# Side-chain replacements in an antibody Fv against an RNA polymerase alpha C-terminal domain protein

The target was a protein from Eubacteriales containing an RNA polymerase alpha subunit C-terminal domain, and the sequence used may be just one domain of it. The site was a largely helical surface, mixing isoleucines with lysines, asparagines and acidic residues.

Target sequence: MNIDILLKKLAKPAQRAIENEGITTMEQLSRYSEKEFSELHGIGKNAMNIIKEIMSENDVAFSDKK

Starting Fv: VH: QVQLQQSGAELAKPGASVNLSCKASGYTSDIYFMHWVKQRPGQGLEWIGYINEDGGNTSYNQQFKDKATLTADKSSSTAYMQLSRLTYEDSSVYYCARRDFGFGSTGYYSVVWGTGTTVTVSS VL: DVLMTQIPLSLPVSLGDQASISCRSSQNSAESLKVTYLEWYLQKPGQSPKLLIYKASKRASGVPDRFSGSGSGTDFTLKISRVEAEDLGVYYCFQEDALQDTFGSGTKLEIK

In silico complex, binder last:
Amino acid sequence: MNIDILLKKLAKPAQRAIENEGITTMEQLSRYSEKEFSELHGIGKNAMNIIKEIMSENDVAFSDKK
Amino acid sequence: QVQLQQSGAELAKPGASVNLSCKASGYTSDIYFMHWVKQRPGQGLEWIGYINEDGGNTSYNQQFKDKATLTADKSSSTAYMQLSRLTYEDSSVYYCARRDFGFGSTGYYSVVWGTGTTVTVSS
Amino acid sequence: DVLMTQIPLSLPVSLGDQASISCRSSQNSAESLKVTYLEWYLQKPGQSPKLLIYKASKRASGVPDRFSGSGSGTDFTLKISRVEAEDLGVYYCFQEDALQDTFGSGTKLEIK
Repeated sequence: MNIDILLKKLAKPAQRAIENEGITTMEQLSRYSEKEFSELHGIGKNAMNIIKEIMSENDVAFSDKK
Repeated sequence: QVQLQQSGAELAKPGASVNLSCKASGYTSDIYFMHWVKQRPGQGLEWIGYINEDGGNTSYNQQFKDKATLTADKSSSTAYMQLSRLTYEDSSVYYCARRDFGFGSTGYYSVVWGTGTTVTVSS
Repeated sequence: DVLMTQIPLSLPVSLGDQASISCRSSQNSAESLKVTYLEWYLQKPGQSPKLLIYKASKRASGVPDRFSGSGSGTDFTLKISRVEAEDLGVYYCFQEDALQDTFGSGTKLEIK
């Protein structure tokens, strides 16, 4: 599942963070823990809320490892 | 309840610019998307674009990219649309529509529409 | 550009009839996602649009259960099981897409 619709909803700092990690799919996002992902430079609280909501809508969740 | 108050009717000449406003009241959500929609008399709805109030991210219909500029002021809960270089084809009703964020397994989806602002371009 | 075509343009009905309105997207923007971000709106004469259906099939708060949405991919349908006078107006589908969001062309529901 590509993430282009998710990127459209995010501000530029969050878009750059996702691009810098090489993430292009929901499945790649789900390989991160919530904590790991939230610590990326450019991922703020509001970006995280948008990301989690869109992931949940598509039956995808962050990894619970680490 | 959320209500959207749109600015009053505008009369402008070709080549001018107008600024439309849309103020949200009765709501406490920190994250939402304000959409803008054009409707010419007797015609359908045309999506212009949206602005995410938090962070200012915008998305535009390509047909409106050089026509409309969307901004927002979070402290006043007001979104703005500037229409530039007006032509007779810009004469329309312009709606704002607020799409709240919080949509998911535990939230409910809501969209609230303003009552519209009529823009008339006449010489 | 994504085009949303609605059929029919005009739908004359008698009260109590079932009505069916189709919406077709020129692109399958939902093919890459589990959720289809498709909505249905009703605009009554002289009023602003009101949300009826979201995520292709979910009724918005306060919408009667005689309204139902279905479909996936490029083809979507709104059904009204028993048309009432308050259902008159123009129906629009709306699809969220990565490129841009798009309204359908509209379907006018009117009494014979």

Heavy-chain residues are marked HC and light-chain residues LC, numbered sequentially along each chain; unprefixed residues belong to the target. Every structure and every effect on binding described here came from computation, not experiment.

In the starting model, the heavy chain covered target K8 through A11, along with N46, I50 and E53. The light chain met the N-terminal residues and E57 through D59, and also reached K8 and K9.

## HC Y50E

The replacement HC Y50E lowered predicted affinity sharply relative to the starting design. In CDR-H2, the tyrosine had lain against target K8 and hydrogen-bonded to its backbone. Glutamate formed salt bridges with K8 and K9 instead, and the pose shifted. An acid looks like a natural partner for two lysines, but the charge pairs apparently could not make up for the ring and its hydrogen bond.

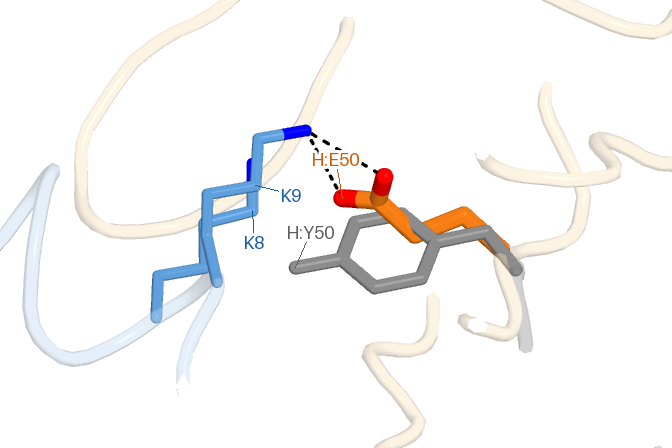
HC Y50E beside target K8 and K9, with the old side chain in gray, the new one in orange and target residues in blue. The close-ups each come from a single predicted structure, whose polar contacts are dashed; the description keeps to bonds found in a majority of the models.

## HC F101D

The predicted effect of HC F101D was much weaker binding. This CDR-H3 phenylalanine had rested on target I50 and E53. Aspartate found no lasting partner, and again the pose moved. A small anion is probably a poor fit for a surface made of an isoleucine and another acid.

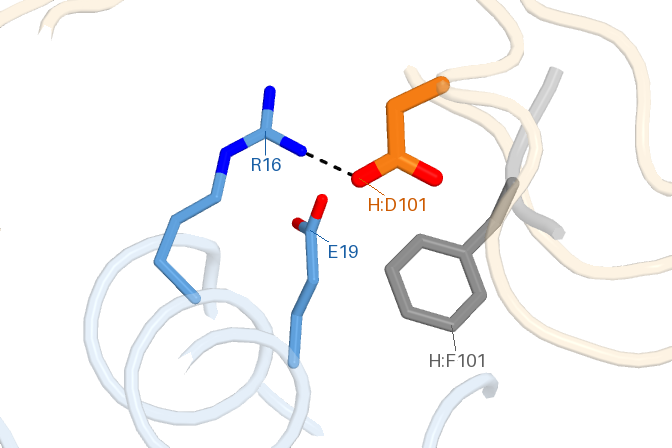
HC F101D with target R16 and E19, the old binder overlaid on the new pose.

## HC N57V

The HC N57V design was expected to bind more tightly than the starting Fv. The CDR-H2 asparagine had touched target L10 and A11 and hydrogen-bonded to the backbone of K8 and L10. Valine gave up those bonds but nestled against K9, L10 and A11, while elsewhere HC D54 lost its hydrogen bond to N46.

A compact nonpolar group may suit this loop better than an amide, which must shed water to make its hydrogen bonds. This became the best design so far, and HC N57V was carried forward.

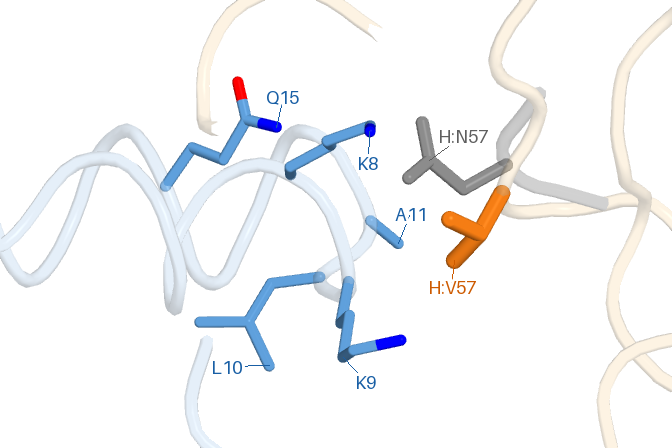
HC N57V with target K8, K9, L10, A11 and Q15.

## HC Y50M

For HC Y50M, the prediction was that binding deteriorated against the best design so far. Methionine kept the contact with target K8 but could not supply tyrosine's hydrogen bond to the backbone. Elsewhere, HC D54 regained its bond to N46, and LC E96 took up contact with I5 as LC L33 let go. Nonpolar bulk seemed to do only part of tyrosine's job, so the tyrosine stayed.

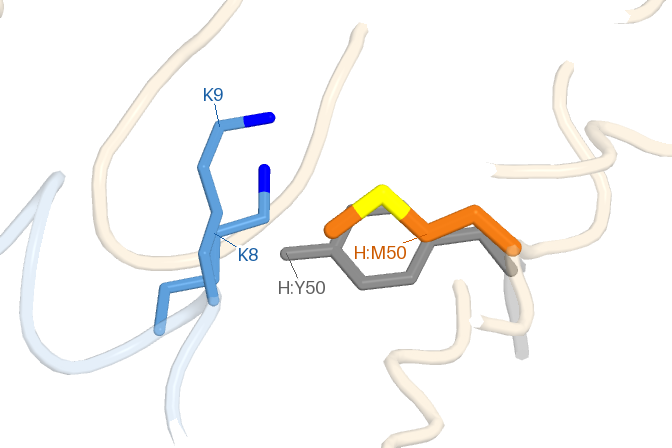
HC Y50M next to target K8 and K9.

## HC F101R

HC F101R gave a loss in predicted affinity. In the best design so far, the phenylalanine covered target I50, E53 and I54. Arginine traded that for a salt bridge with E57 and brought its positive charge close to K9. With both charges disfavored here, the simplest reading was that the isoleucine patch needed a hydrophobic cover.

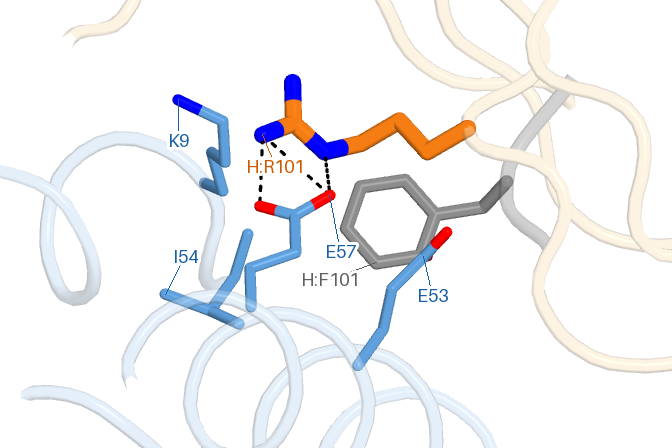
HC F101R with target K9, E53, I54 and E57, the old binder overlaid on the new pose.

## LC V35H

Predicted affinity for LC V35H fell steeply. The CDR-L1 valine had sat against target E57 and N58, with its backbone hydrogen-bonded to N58. Histidine held no consistent contact. LC K34 also lost its packing against N58, and LC K55 in CDR-L2 lost its salt bridge to E57. The larger, more polar ring probably could not fit where valine did, loosening this whole edge of the interface.

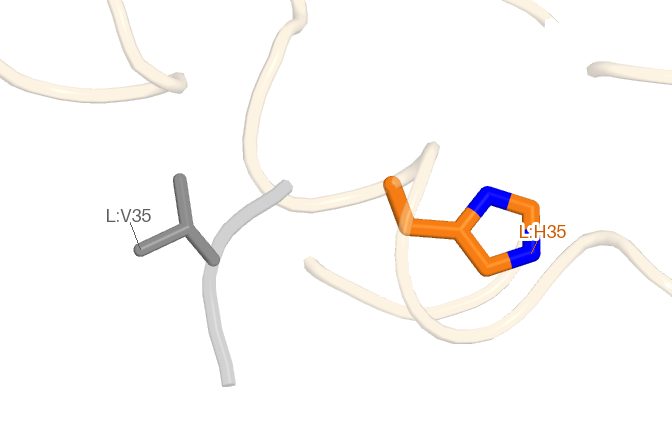
LC V35H, the old binder overlaid on the new pose, with no target residue near enough to draw.

## LC L33H

LC L33H greatly reduced modelled affinity. This CDR-L1 leucine lay against target I5 in the best design so far. With histidine, the Fv adopted a different pose, in which the new ring met target H41. Losing an aliphatic pairing may have destabilized the original arrangement, though so large a move is hard to trace to one contact.

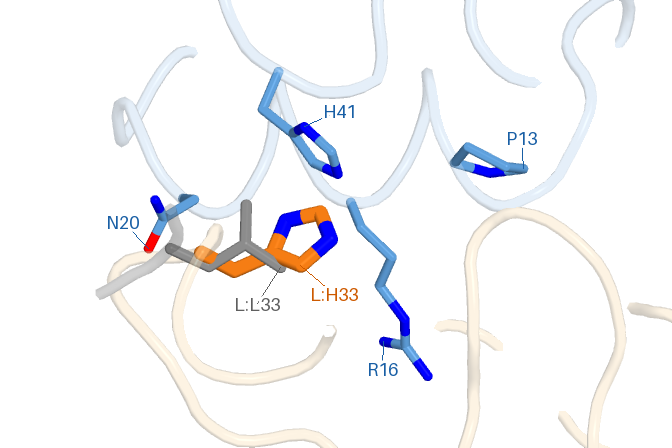
LC L33H with target P13, R16, N20 and H41, the old binder overlaid on the new pose.

## HC I31M

HC I31M was predicted to make binding neither stronger nor weaker. The CDR-H1 isoleucine had touched target N46 and I50, whereas methionine leaned on N49. One nonpolar contact along this helix was apparently about as good as another. With no clear gain, the isoleucine was kept.

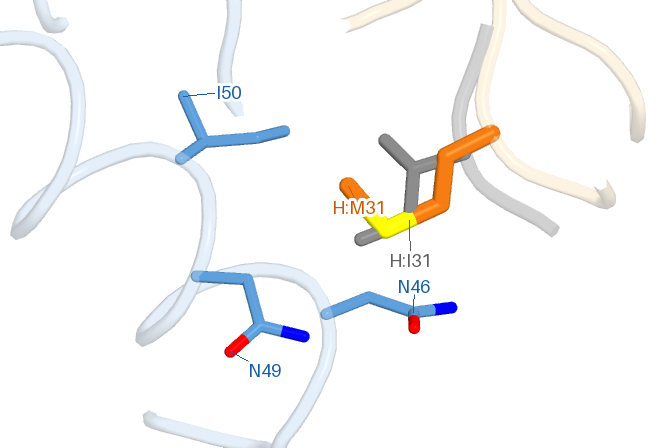
HC I31M alongside target N46, N49 and I50.

## HC Y50D

The HC Y50D design was expected to bind far less tightly than the best design so far. No reliable pose emerged, so there were no new contacts to compare with tyrosine's hold on target K8. Both acids had now fared very badly here, and methionine less so. That order suggested a need for a large, uncharged side chain, ideally one able to reach the K8 backbone with a hydrogen bond.

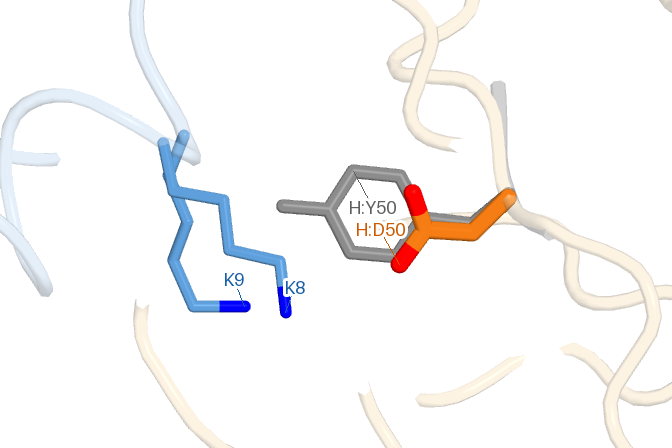
HC Y50D with target K8 and K9, the variant overlaid on the earlier design's pose.

## LC K34T

With LC K34T, computed binding deteriorated markedly. The CDR-L1 lysine had rested against target N58 and hydrogen-bonded to it through its own backbone. Threonine instead made backbone and side-chain hydrogen bonds to N20, in a different pose. Threonine could in principle have kept the original backbone bond, so its short, branched side chain may have altered the loop's shape or packing.

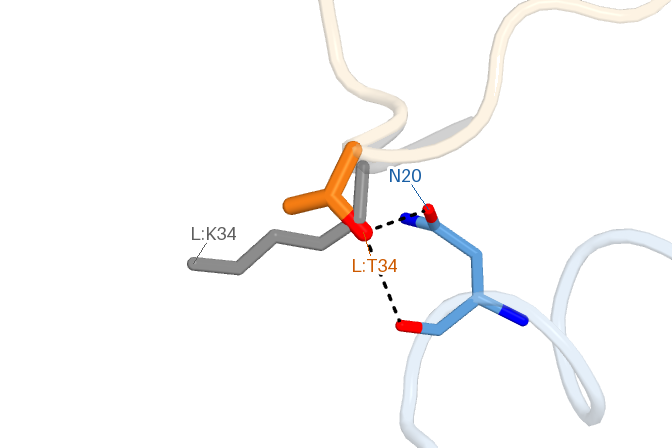
LC K34T with target N20, the old binder overlaid on the new pose.

## HC F33S

HC F33S brought a large predicted loss of affinity. The CDR-H1 ring had lain along target K9, and serine kept no regular contact. HC V57 lost touch with K9, HC S59 with K8, and HC F101 with I54. HC N52 gained a hydrogen bond to the K9 backbone, but the positive HC R99 now sat close to that lysine. The ring probably both cushioned the lysine's hydrocarbon stem and supported the surrounding contacts.

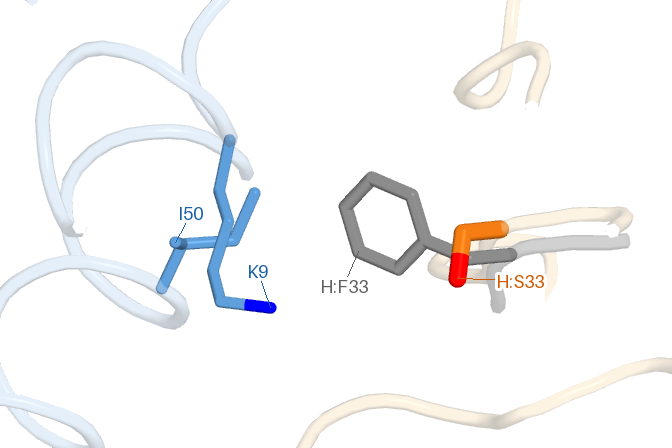
HC F33S near target K9 and I50.

## LC D97S

Predicted affinity for LC D97S went up. In CDR-L3, aspartate and serine made the same hydrogen bond from their backbone to target K8, so the contacts did not explain the gain. Perhaps a charge with no salt-bridge partner had been costly to hold at the interface. The replacement joined HC N57V in the best design so far.

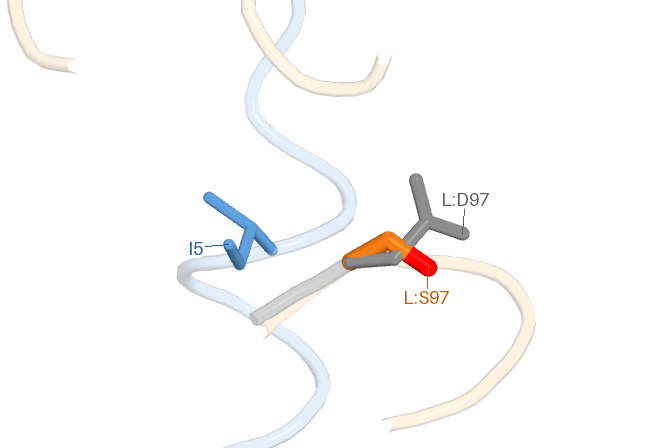
LC D97S with target I5.

## LC S32N

LC S32N left predicted affinity essentially unchanged. The CDR-L1 serine had only grazed target M1 and N2, and asparagine just brushed M1. Across the interface, HC I31 picked up a contact with N49. A position this peripheral seemed to accept either small polar residue, and serine was retained.

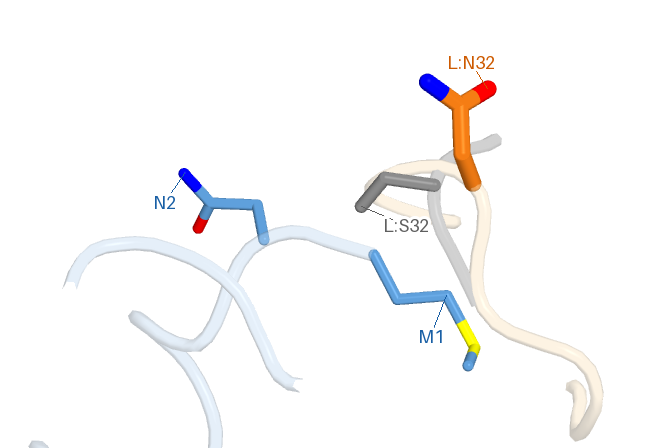
LC S32N by target M1 and N2.

## LC E96T

The predicted result of LC E96T was far weaker binding. The CDR-L3 glutamate had formed a salt bridge with target K9, and with threonine the complex could not be modelled reliably. Threonine has neither the charge nor the reach for that pairing, which may have been an anchor. The contrast with LC D97S was instructive: the neighboring acid had no salt bridge and was dispensable.

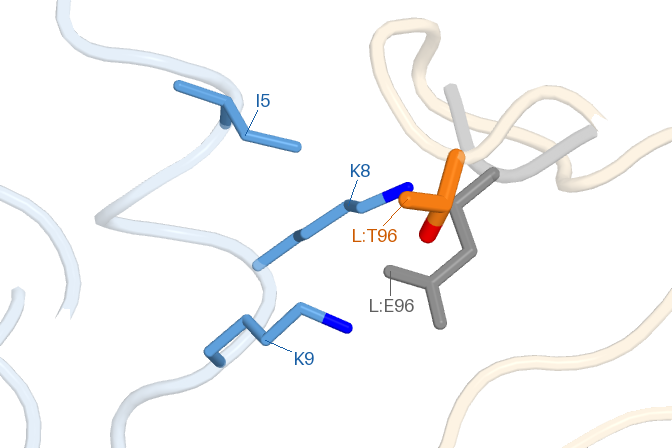
LC E96T with target I5, K8 and K9.

## LC Y37H

The LC Y37H design was expected to bind less tightly than the best design so far. The CDR-L1 tyrosine had touched target I5 while hydrogen-bonding to E57 and N58. Histidine kept only the bond to E57, and LC V35 lost its packing against N58. The shorter ring was probably unable to span the two helices as tyrosine had.

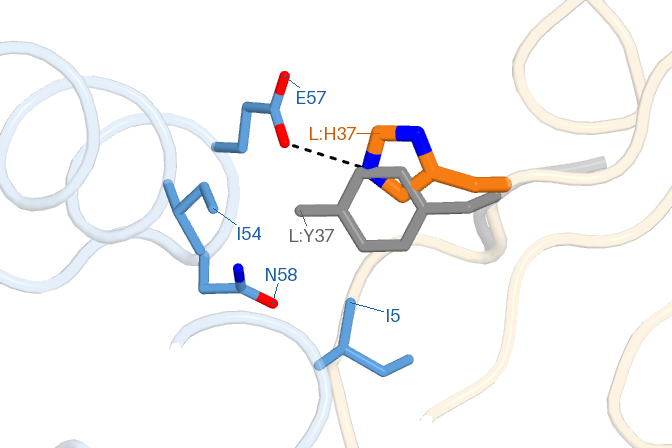
LC Y37H with target I5, I54, E57 and N58.

## The final design

The best design overall carried HC N57V and LC D97S. It was predicted to bind far better than the starting Fv, and its interface was modelled with confidence.

Final Fv: VH: QVQLQQSGAELAKPGASVNLSCKASGYTSDIYFMHWVKQRPGQGLEWIGYINEDGGVTSYNQQFKDKATLTADKSSSTAYMQLSRLTYEDSSVYYCARRDFGFGSTGYYSVVWGTGTTVTVSS VL: DVLMTQIPLSLPVSLGDQASISCRSSQNSAESLKVTYLEWYLQKPGQSPKLLIYKASKRASGVPDRFSGSGSGTDFTLKISRVEAEDLGVYYCFQESALQDTFGSGTKLEIK

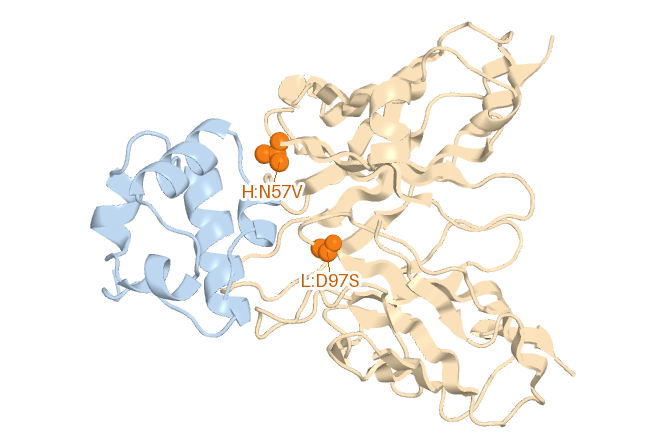
The whole final complex, with the target in pale blue, the binder in pale orange and side chains that differ from the start as orange spheres.

## What this target wants from a binder

Around target K8 and K9, the predictions favored aromatic rings against the lysines, from HC Y50 and HC F33, with charge supplied separately. LC E96 paired with K9, and LC D101, which was never varied, with K8. They also favored a compact hydrophobe at HC 57 against L10 and A11, and a small neutral residue at LC 97.

On the other helix, they favored HC F101 over target I50 and I54, with LC Y37 linking I5 to E57 and N58. The preceding CDR-L1 residues did best as leucine, lysine and valine at LC 33, 34 and 35, the last two hydrogen-bonding to N58 through their backbones. HC 31 and LC 32 each tolerated a conservative replacement.

The changes to avoid, by these predictions, were charges at HC 50 or HC 101, loss of the rings at HC 33 or HC 50, loss of the acid at LC 96, threonine at LC 34, and histidine at LC 33, 35 or 37. Where a new salt bridge came at the price of an aromatic contact, predicted binding fell.